Nanobody variants against a heme-degrading domain-containing protein

The target is a heme-degrading domain-containing protein from Alphaproteobacteria.

Target sequence: MTPTIETVKAEETALHIPTFHYDFAWKLGSLIRQKAAEQHHPVGIEIRHANDVVFATLLPGATIDNFGWTRRKCAVVHRFHRSSLRVRLEAEAKGYDFNAKFGLPVADYVASGGGFPLILREGTLVGSVAVSGLPDVQDHALIVESLRELLGN

Starting nanobody, numbered sequentially along the chain: QVQLVESGGGLVQPGGSLRLSCAASGFPFFKFLMNWVRQPPGKGLEWVSDIASSGSLTTYADSVEGRFTIIRDNDKKMVYLQMTSLKTEDTAVYYCARGFVPRDPSEIEKLLAYEGQGTQVTVSS

A model of the two together, with the target as the first chain:
């Protein structure tokens, strides 16, 4: 299914989490790694509690440069409280250059799918999860599929 | 509606073996991580094991690792727990659960609203 702004907004609301603790971060990161490894995807994976890294790994074939991407995707999530895919789709729909419009350095922010907000059900953003190494819709999908598996809804 | 039905418990001697089953219905079973959780008599809940939706990633509590094996059959919507080398400490009511189950016992209790009735395992000589 090709993502739209509306489908990504619905995903974000549906995937609010009931609690956040480090065992949840470990299980989320491990499921993303397992799904990526099954398809031999060379990705980097990063989870943050607030702005601090609490999970990070590189699969075979990925490089340290992937963490530059996951960091920048997380930065977009924390700045906009939205997935980085949604931010990209919004920029495209309105025809602007994301970094220029918001005055954000390309070294620190990237509007590319694969960053996702970890939002508690009452609405608080408590962290973020990012994947880098695939086309951005696929990076995003790994996260969404893993969250759906964990949430039991 | 979501239903999880545990079965296969019973009385066994220490060192014995037993296989528990969990039949799932009312949700797309093949998409979810599944767990076994147990409650020893007079004690709180203890997470035992989980298995990812694909069946290829399993984890175990330290107390059961090497003795228990979690298995799933996505076609039949079943989760199993193969228990061997059973100890008296394994005596408990065993429940299956879908989705993330934390290792903190106080957080596990919130999940019982969605569990079945469990199946009793008694290990006694």
């Amino acid at each position: 299914m090709t993502p739209t702004i509306e489908t990504v907004k619905a995903e974000e609301t549906a995937l609010h989490i009931p609690t956040f603790h480090y065992d949840f971060a470990w299980k989320l990161g491990s499921l993303i790694r397992q799904k990526a490894a099954e398809q031999h995807h060379p990705v980097g994976i990063e989870i943050r509690h607030a702005n601090d890294v609490v999970f990070a790994t590189l699969l075979p074939g990925a490089t340290i440069d992937n963490f530059g991407w996951t960091r920048r995707k997380c930065a977009v999530v924390h700045r906009f409280h939205r997935s980085s895919l949604r931010v990209r789709l919004e920029a495209e729909a309105k025809g602007y250059d994301f970094n220029a419009k918001f005055g954000l350095p390309v070294a620190d922010y990237v509007a590319s799918g694969g960053g996702f907000p970890l939002i508690l059900r009452e609405g608080t953003l408590v962290g973020s999860v990012a994947v880098s190494g695939l086309p951005d819709v696929q990076d995003h999908a790994l996260i969404v599929e893993s969250l759906r598996e964990l949430l039991g809804n | 509606q979501v239903q999880l039905v545990e079965s296969g418990g019973g009385l066994v001697q220490p060192g014995g073996s037993l296989r528990l089953s969990c039949a799932a219905s009312g949700f797309p079973f093949f998409k979810f991580l599944m767990n076994w959780v147990r409650q020893p008599p007079g004690k709180g809940l203890e997470w035992v094991s989980d298995i990812a939706s694909s069946g290829s990633l399993t984890t175990y509590a330290d107390s059961v690792e090497g003795r228990f094996t979690i298995i799933r059959d996505n076609d039949k919507k079943m989760v199993y727990l193969q228990m061997t080398s059973l100890k008296t400490e394994d005596t408990a009511v065993y429940y299956c659960a879908r989705g993330f189950v934390p290792r903190d016992p106080s957080e596990i209790e919130k999940l019982l609203a969605y569990e079945g009735q469990g199946t009793q395992v008694t290990v006694s000589s």

Every structure and outcome discussed here is a computational prediction, and none has been measured.

1. With p.Phe100Tyr, in the binder's CDR3, the modelled interface improves. Tyrosine keeps the ring's packing against target Phe24, Lys27 and Leu150 and the backbone hydrogen bond to Leu150, while contact with His21 and Asp23 drops away. Binder Glu107 gains hydrogen bonds to target Thr19 and His21, so the benefit may come partly from how the surrounding loop settles. This variant becomes the current lead.

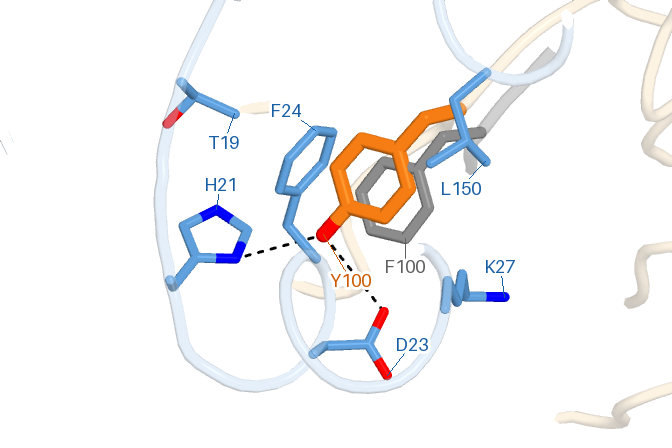
The p.Phe100Tyr site, with the old side chain gray, the new one orange and target residues, including Phe24, Lys27 and Leu150, blue. Each close-up shows one of several predicted models, with close polar atoms joined by dashes; the discussion ignores those that don't recur across predictions.

2. The CDR2 mutation p.Leu57Thr is predicted to impair binding severely. Leucine rests against Ser30 and Gln34 on a target helix, and threonine trades that packing for a hydrogen bond to Gln34. Binder Glu107 also loses its bond to target His21. A short polar side chain apparently cannot replace leucine's nonpolar surface, and Leu57 stays.

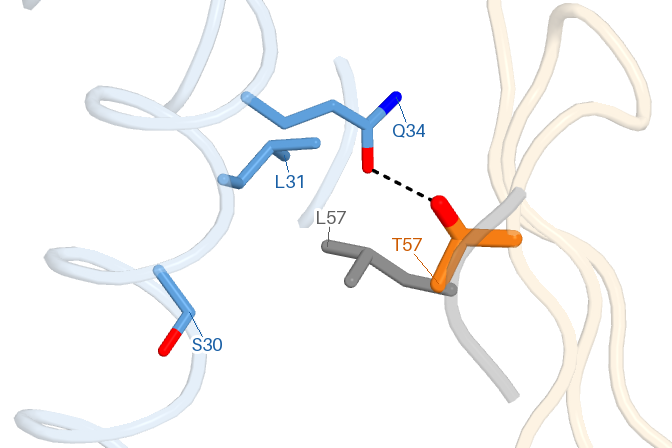
Mutation p.Leu57Thr beside target Ser30, Leu31 and Gln34.

3. Also in CDR2, p.Ser54Thr leaves the modelled interface essentially unchanged. Both residues carry a hydroxyl, and both hydrogen-bond to target Gln34. The extra methyl group seems to be tolerated without adding anything useful, so the current lead keeps serine.

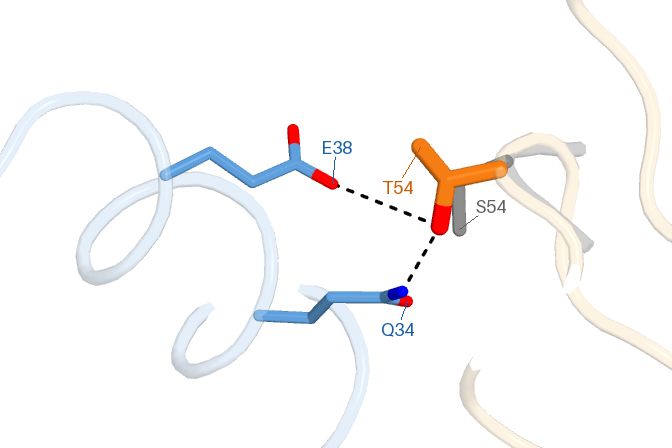
Mutation p.Ser54Thr with target Gln34 and Glu38.

4. With p.Tyr100Val, the modelled interface deteriorates sharply. Tyrosine lies across target Phe24, Lys27 and Leu150, whereas the valine variant cannot be placed reliably on the target, leaving no new contacts to interpret. A short, branched side chain probably cannot span the patch that an aromatic ring covers. Tyr100 is retained.

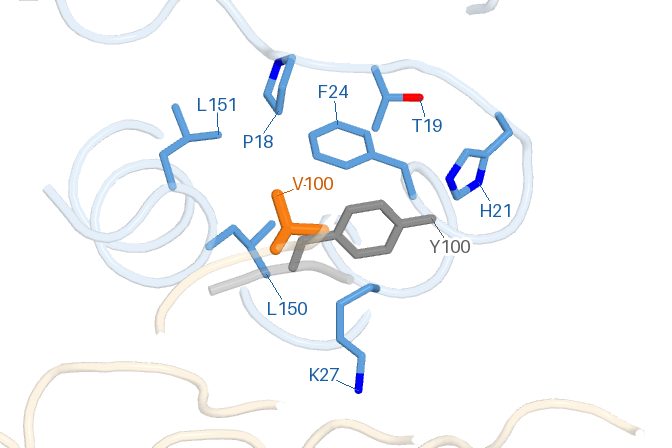
Mutation p.Tyr100Val among target residues including Phe24, Lys27 and Leu150.

5. The pair p.Leu33Tyr/p.Thr59Tyr, in CDR1 and at the end of CDR2, is predicted to improve binding greatly. Binder Leu33 only grazes target Glu149 and Leu150, while Tyr33 packs against both, reaches Leu31 and forms a backbone hydrogen bond with Glu149. At binder position 59, a hydrogen bond to target Lys27 gives way to one with Trp26, plus packing against both residues. The larger rings plausibly fill unused space, though this variant alone cannot apportion the credit. Both mutations enter the current lead.

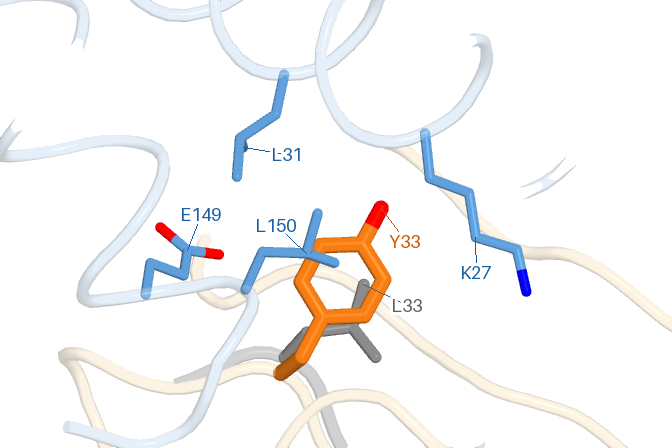
Mutation p.Leu33Tyr with target Lys27, Leu31, Glu149 and Leu150.

6. Under p.Tyr33Leu/p.Ser53Val, the modelled interface deteriorates badly. Leucine keeps the backbone bond to target Glu149 but gives up the ring's packing against Leu31, Glu149 and Leu150. In CDR2, valine retains its own backbone bond and packing with that glutamate, but lacks the hydroxyl for serine's side-chain hydrogen bond. Either loss could matter, and neither mutation is kept.

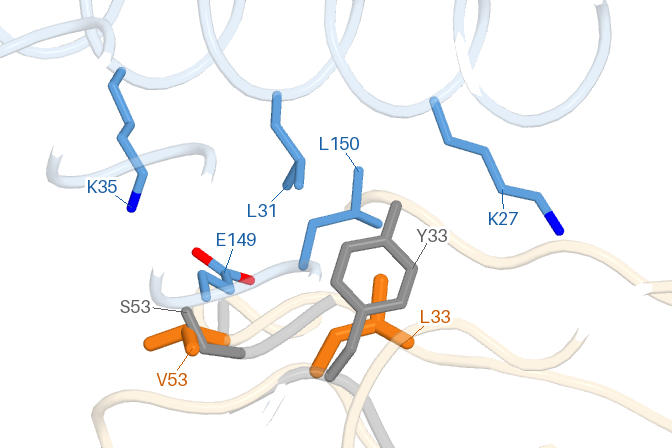
Mutations p.Tyr33Leu/p.Ser53Val near target Leu31, Lys35, Glu149 and Leu150.

7. Introducing p.Tyr33Arg is predicted to impair binding severely. No dependable binding arrangement emerges to compare with tyrosine's contacts at target Leu31, Glu149 and Leu150. Although the glutamate might look like a salt-bridge partner, a positive charge probably sits poorly among those leucines and near target Lys27. The current lead keeps Tyr33.

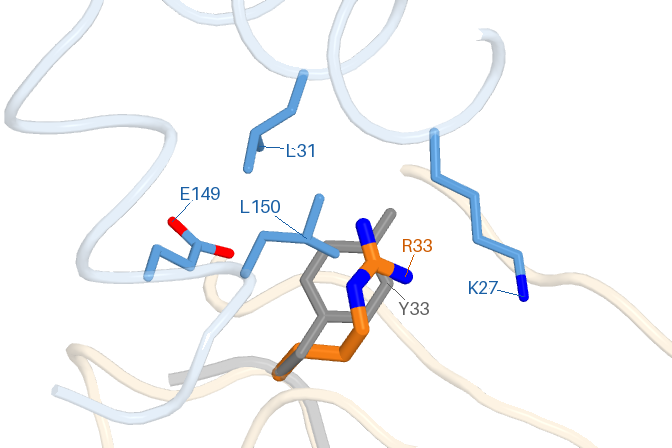
The p.Tyr33Arg variant laid onto the current lead's pose, with target Lys27, Leu31, Glu149 and Leu150.

8. With the CDR2 pair p.Ala52Leu/p.Ser56Asp, the modelled interface deteriorates sharply. In the current lead, binder Ala52 just brushes target Leu31, Gln34 and Glu149, and binder Ser56 hydrogen-bonds to Gln34. The variant's placement is too uncertain to show what replaces these contacts. Leucine may crowd a tight space, or aspartate may upset the polar pairing, but the effects cannot be separated. Both mutations are dropped.

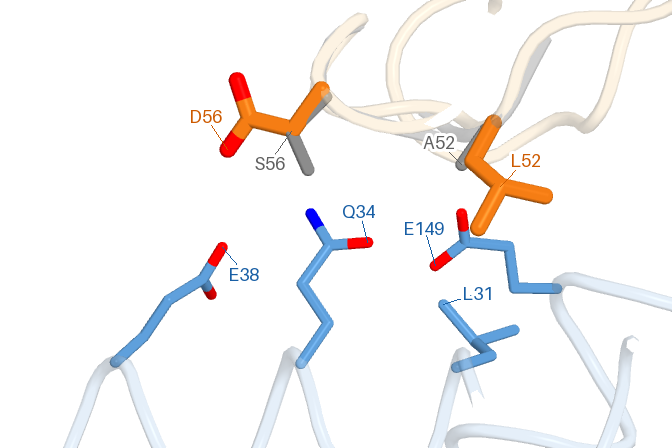
Mutations p.Ala52Leu/p.Ser56Asp with target Leu31, Gln34, Glu38 and Glu149.

9. The reversion p.Tyr59Thr is predicted to impair binding. Threonine makes only glancing contact with target Lys27, losing tyrosine's hydrogen bond to Trp26 and its packing against both residues. Because binder Tyr33 is still present, this comparison shows that Tyr59 contributes in its own right, and it stays.

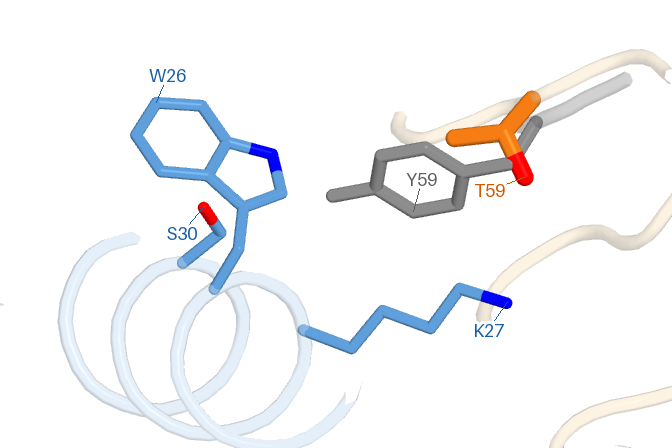
Mutation p.Tyr59Thr facing target Trp26, Lys27 and Ser30.

10. With p.Phe32Ile in CDR1, the modelled interface improves. Phenylalanine lies against Gly152 and Asn153 at the end of the target chain, while isoleucine keeps only Gly152. Elsewhere, binder Tyr100 gains packing with target Thr19, and binder Tyr33 loses it with target Leu31. These shifts do not clearly explain the gain. Ile32 is carried into the current lead.

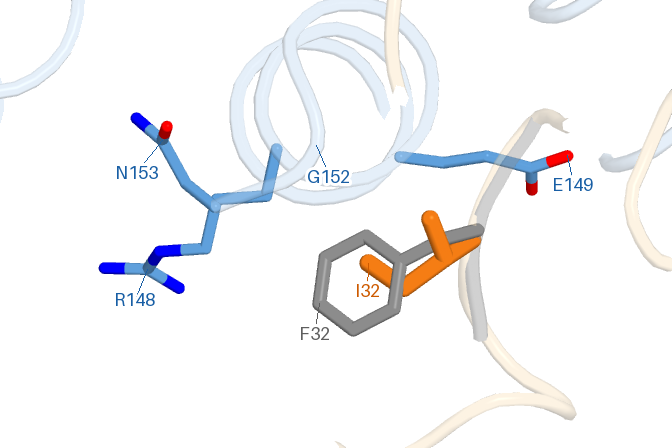
Mutation p.Phe32Ile beside target Arg148, Glu149, Gly152 and Asn153.

11. The mutation p.Ser53Asp is predicted to impair binding. Aspartate forms a salt bridge with target Lys35 and keeps the backbone bond to Glu149, but it puts a negative charge beside that glutamate, where serine offers a hydrogen bond. Binder Leu57 also loses contact with target Leu31. The repulsion and lost contacts likely outweigh the new ion pair, so Ser53 remains.

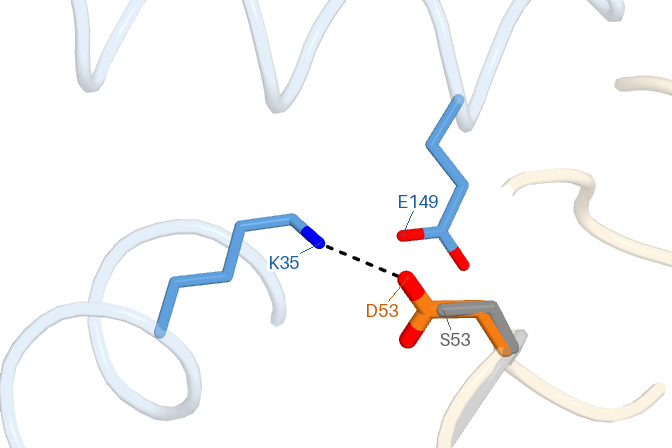
Mutation p.Ser53Asp with target Lys35 and Glu149.

12. After p.Tyr33Met, the modelled interface deteriorates. Methionine still packs against target Glu149 and Leu150, but the backbone hydrogen bond to Glu149 disappears, as does binder Ser53's packing there. A flexible chain may support this region less well than a broad, rigid ring. Tyrosine is retained.

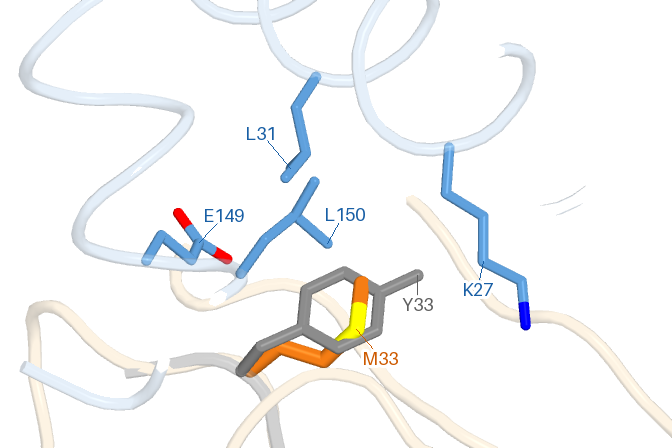
Mutation p.Tyr33Met near target Lys27, Leu31, Glu149 and Leu150.

13. Back in CDR3, p.Tyr100Asp is predicted to impair binding greatly. In the current lead, tyrosine packs against target Thr19, Phe24, Lys27 and Leu150 and hydrogen-bonds to Asp23. Aspartate holds on to Leu150 and makes a salt bridge with Lys27 but forfeits the rest, and binder Glu107 loses its bonds to target Thr19 and His21. As with valine, the missing ring is the likely cause, and Tyr100 stays.

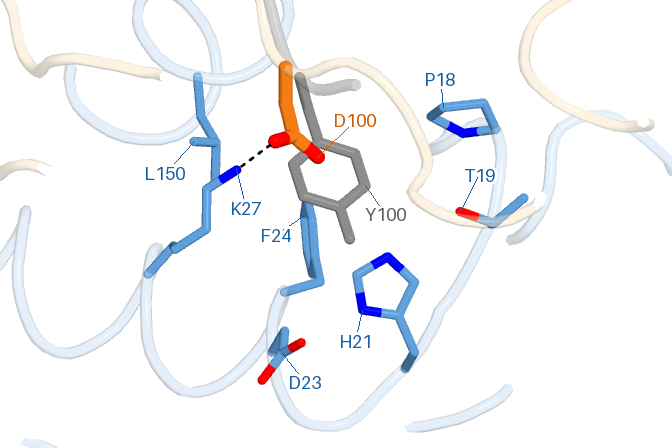
Mutation p.Tyr100Asp among target residues including Asp23, Phe24, Lys27 and Leu150.

14. With p.Ile32Thr, predicted binding is about the same. Isoleucine's packing against target Gly152 fades to light contact with Glu149 and Gly152, while binder Tyr100 picks up packing with target Asp23. This suggests that a compact, branched shape matters more here than hydrophobic contact. The current lead keeps isoleucine.

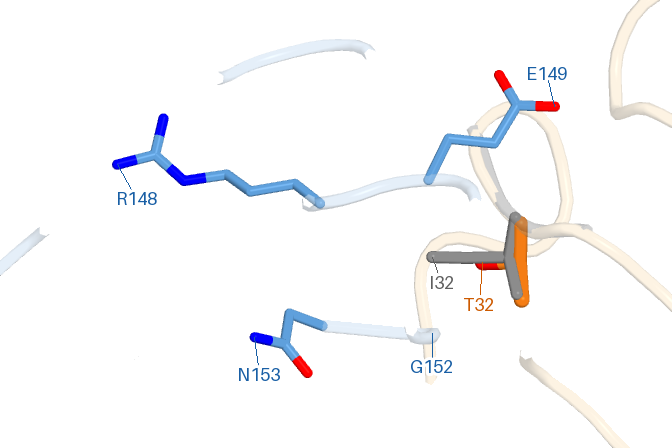
Mutation p.Ile32Thr with target Arg148, Glu149, Gly152 and Asn153.

15. Under p.Tyr59Ile, the modelled interface deteriorates. Isoleucine still lies against target Lys27 but loses both the packing and the hydrogen bond with Trp26. Taken with the threonine result, this implies that reaching the tryptophan is what makes tyrosine useful here. The mutation is not kept.

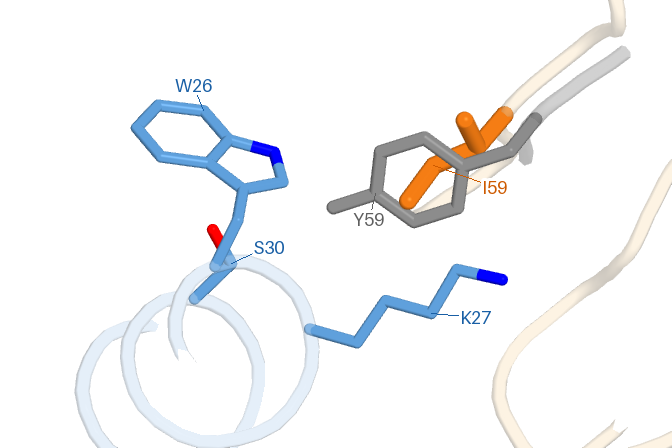
Mutation p.Tyr59Ile beside target Trp26, Lys27 and Ser30.

The best design overall is variant 10, which carries p.Phe32Ile/p.Leu33Tyr/p.Thr59Tyr/p.Phe100Tyr. Its interface is modelled with confidence, and it is predicted to bind far better than the starting nanobody.

Final sequence: QVQLVESGGGLVQPGGSLRLSCAASGFPFFKIYMNWVRQPPGKGLEWVSDIASSGSLTYYADSVEGRFTIIRDNDKKMVYLQMTSLKTEDTAVYYCARGYVPRDPSEIEKLLAYEGQGTQVTVSS

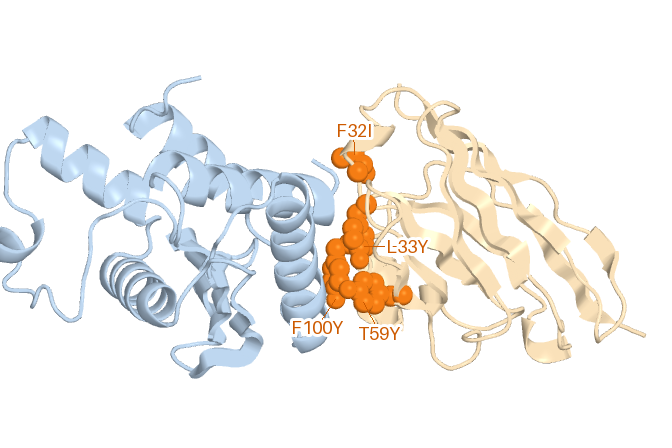
The whole final complex, with the target pale blue, the binder pale orange and side chains that differ from the start as orange spheres.

Against this target, the predictions favor tyrosines at binder positions 33, 59 and 100. The first covers target Glu149 and Leu150, the second Trp26 and Lys27, and the third the patch around Phe24, Lys27 and Leu150. They also favor leucine at 57 for nonpolar packing, a small hydrogen-bond donor at 53 facing target Glu149, and a compact isoleucine or threonine at 32. Serine and threonine serve about equally at 54. Salt bridges from binder Asp50 to target Lys27 and from binder Arg103 to target Asp23, along with binder Glu107's hydrogen bonds, appear in the final model, though no variant tests those positions.

The predictions argue against replacing any of these tyrosines with a nonaromatic side chain, or combining bulk at 52 with a negative charge at 56. They also disfavor adding a charge simply because an opposite one is nearby: aspartate at 53 or 100 makes its salt bridge and still weakens predicted binding.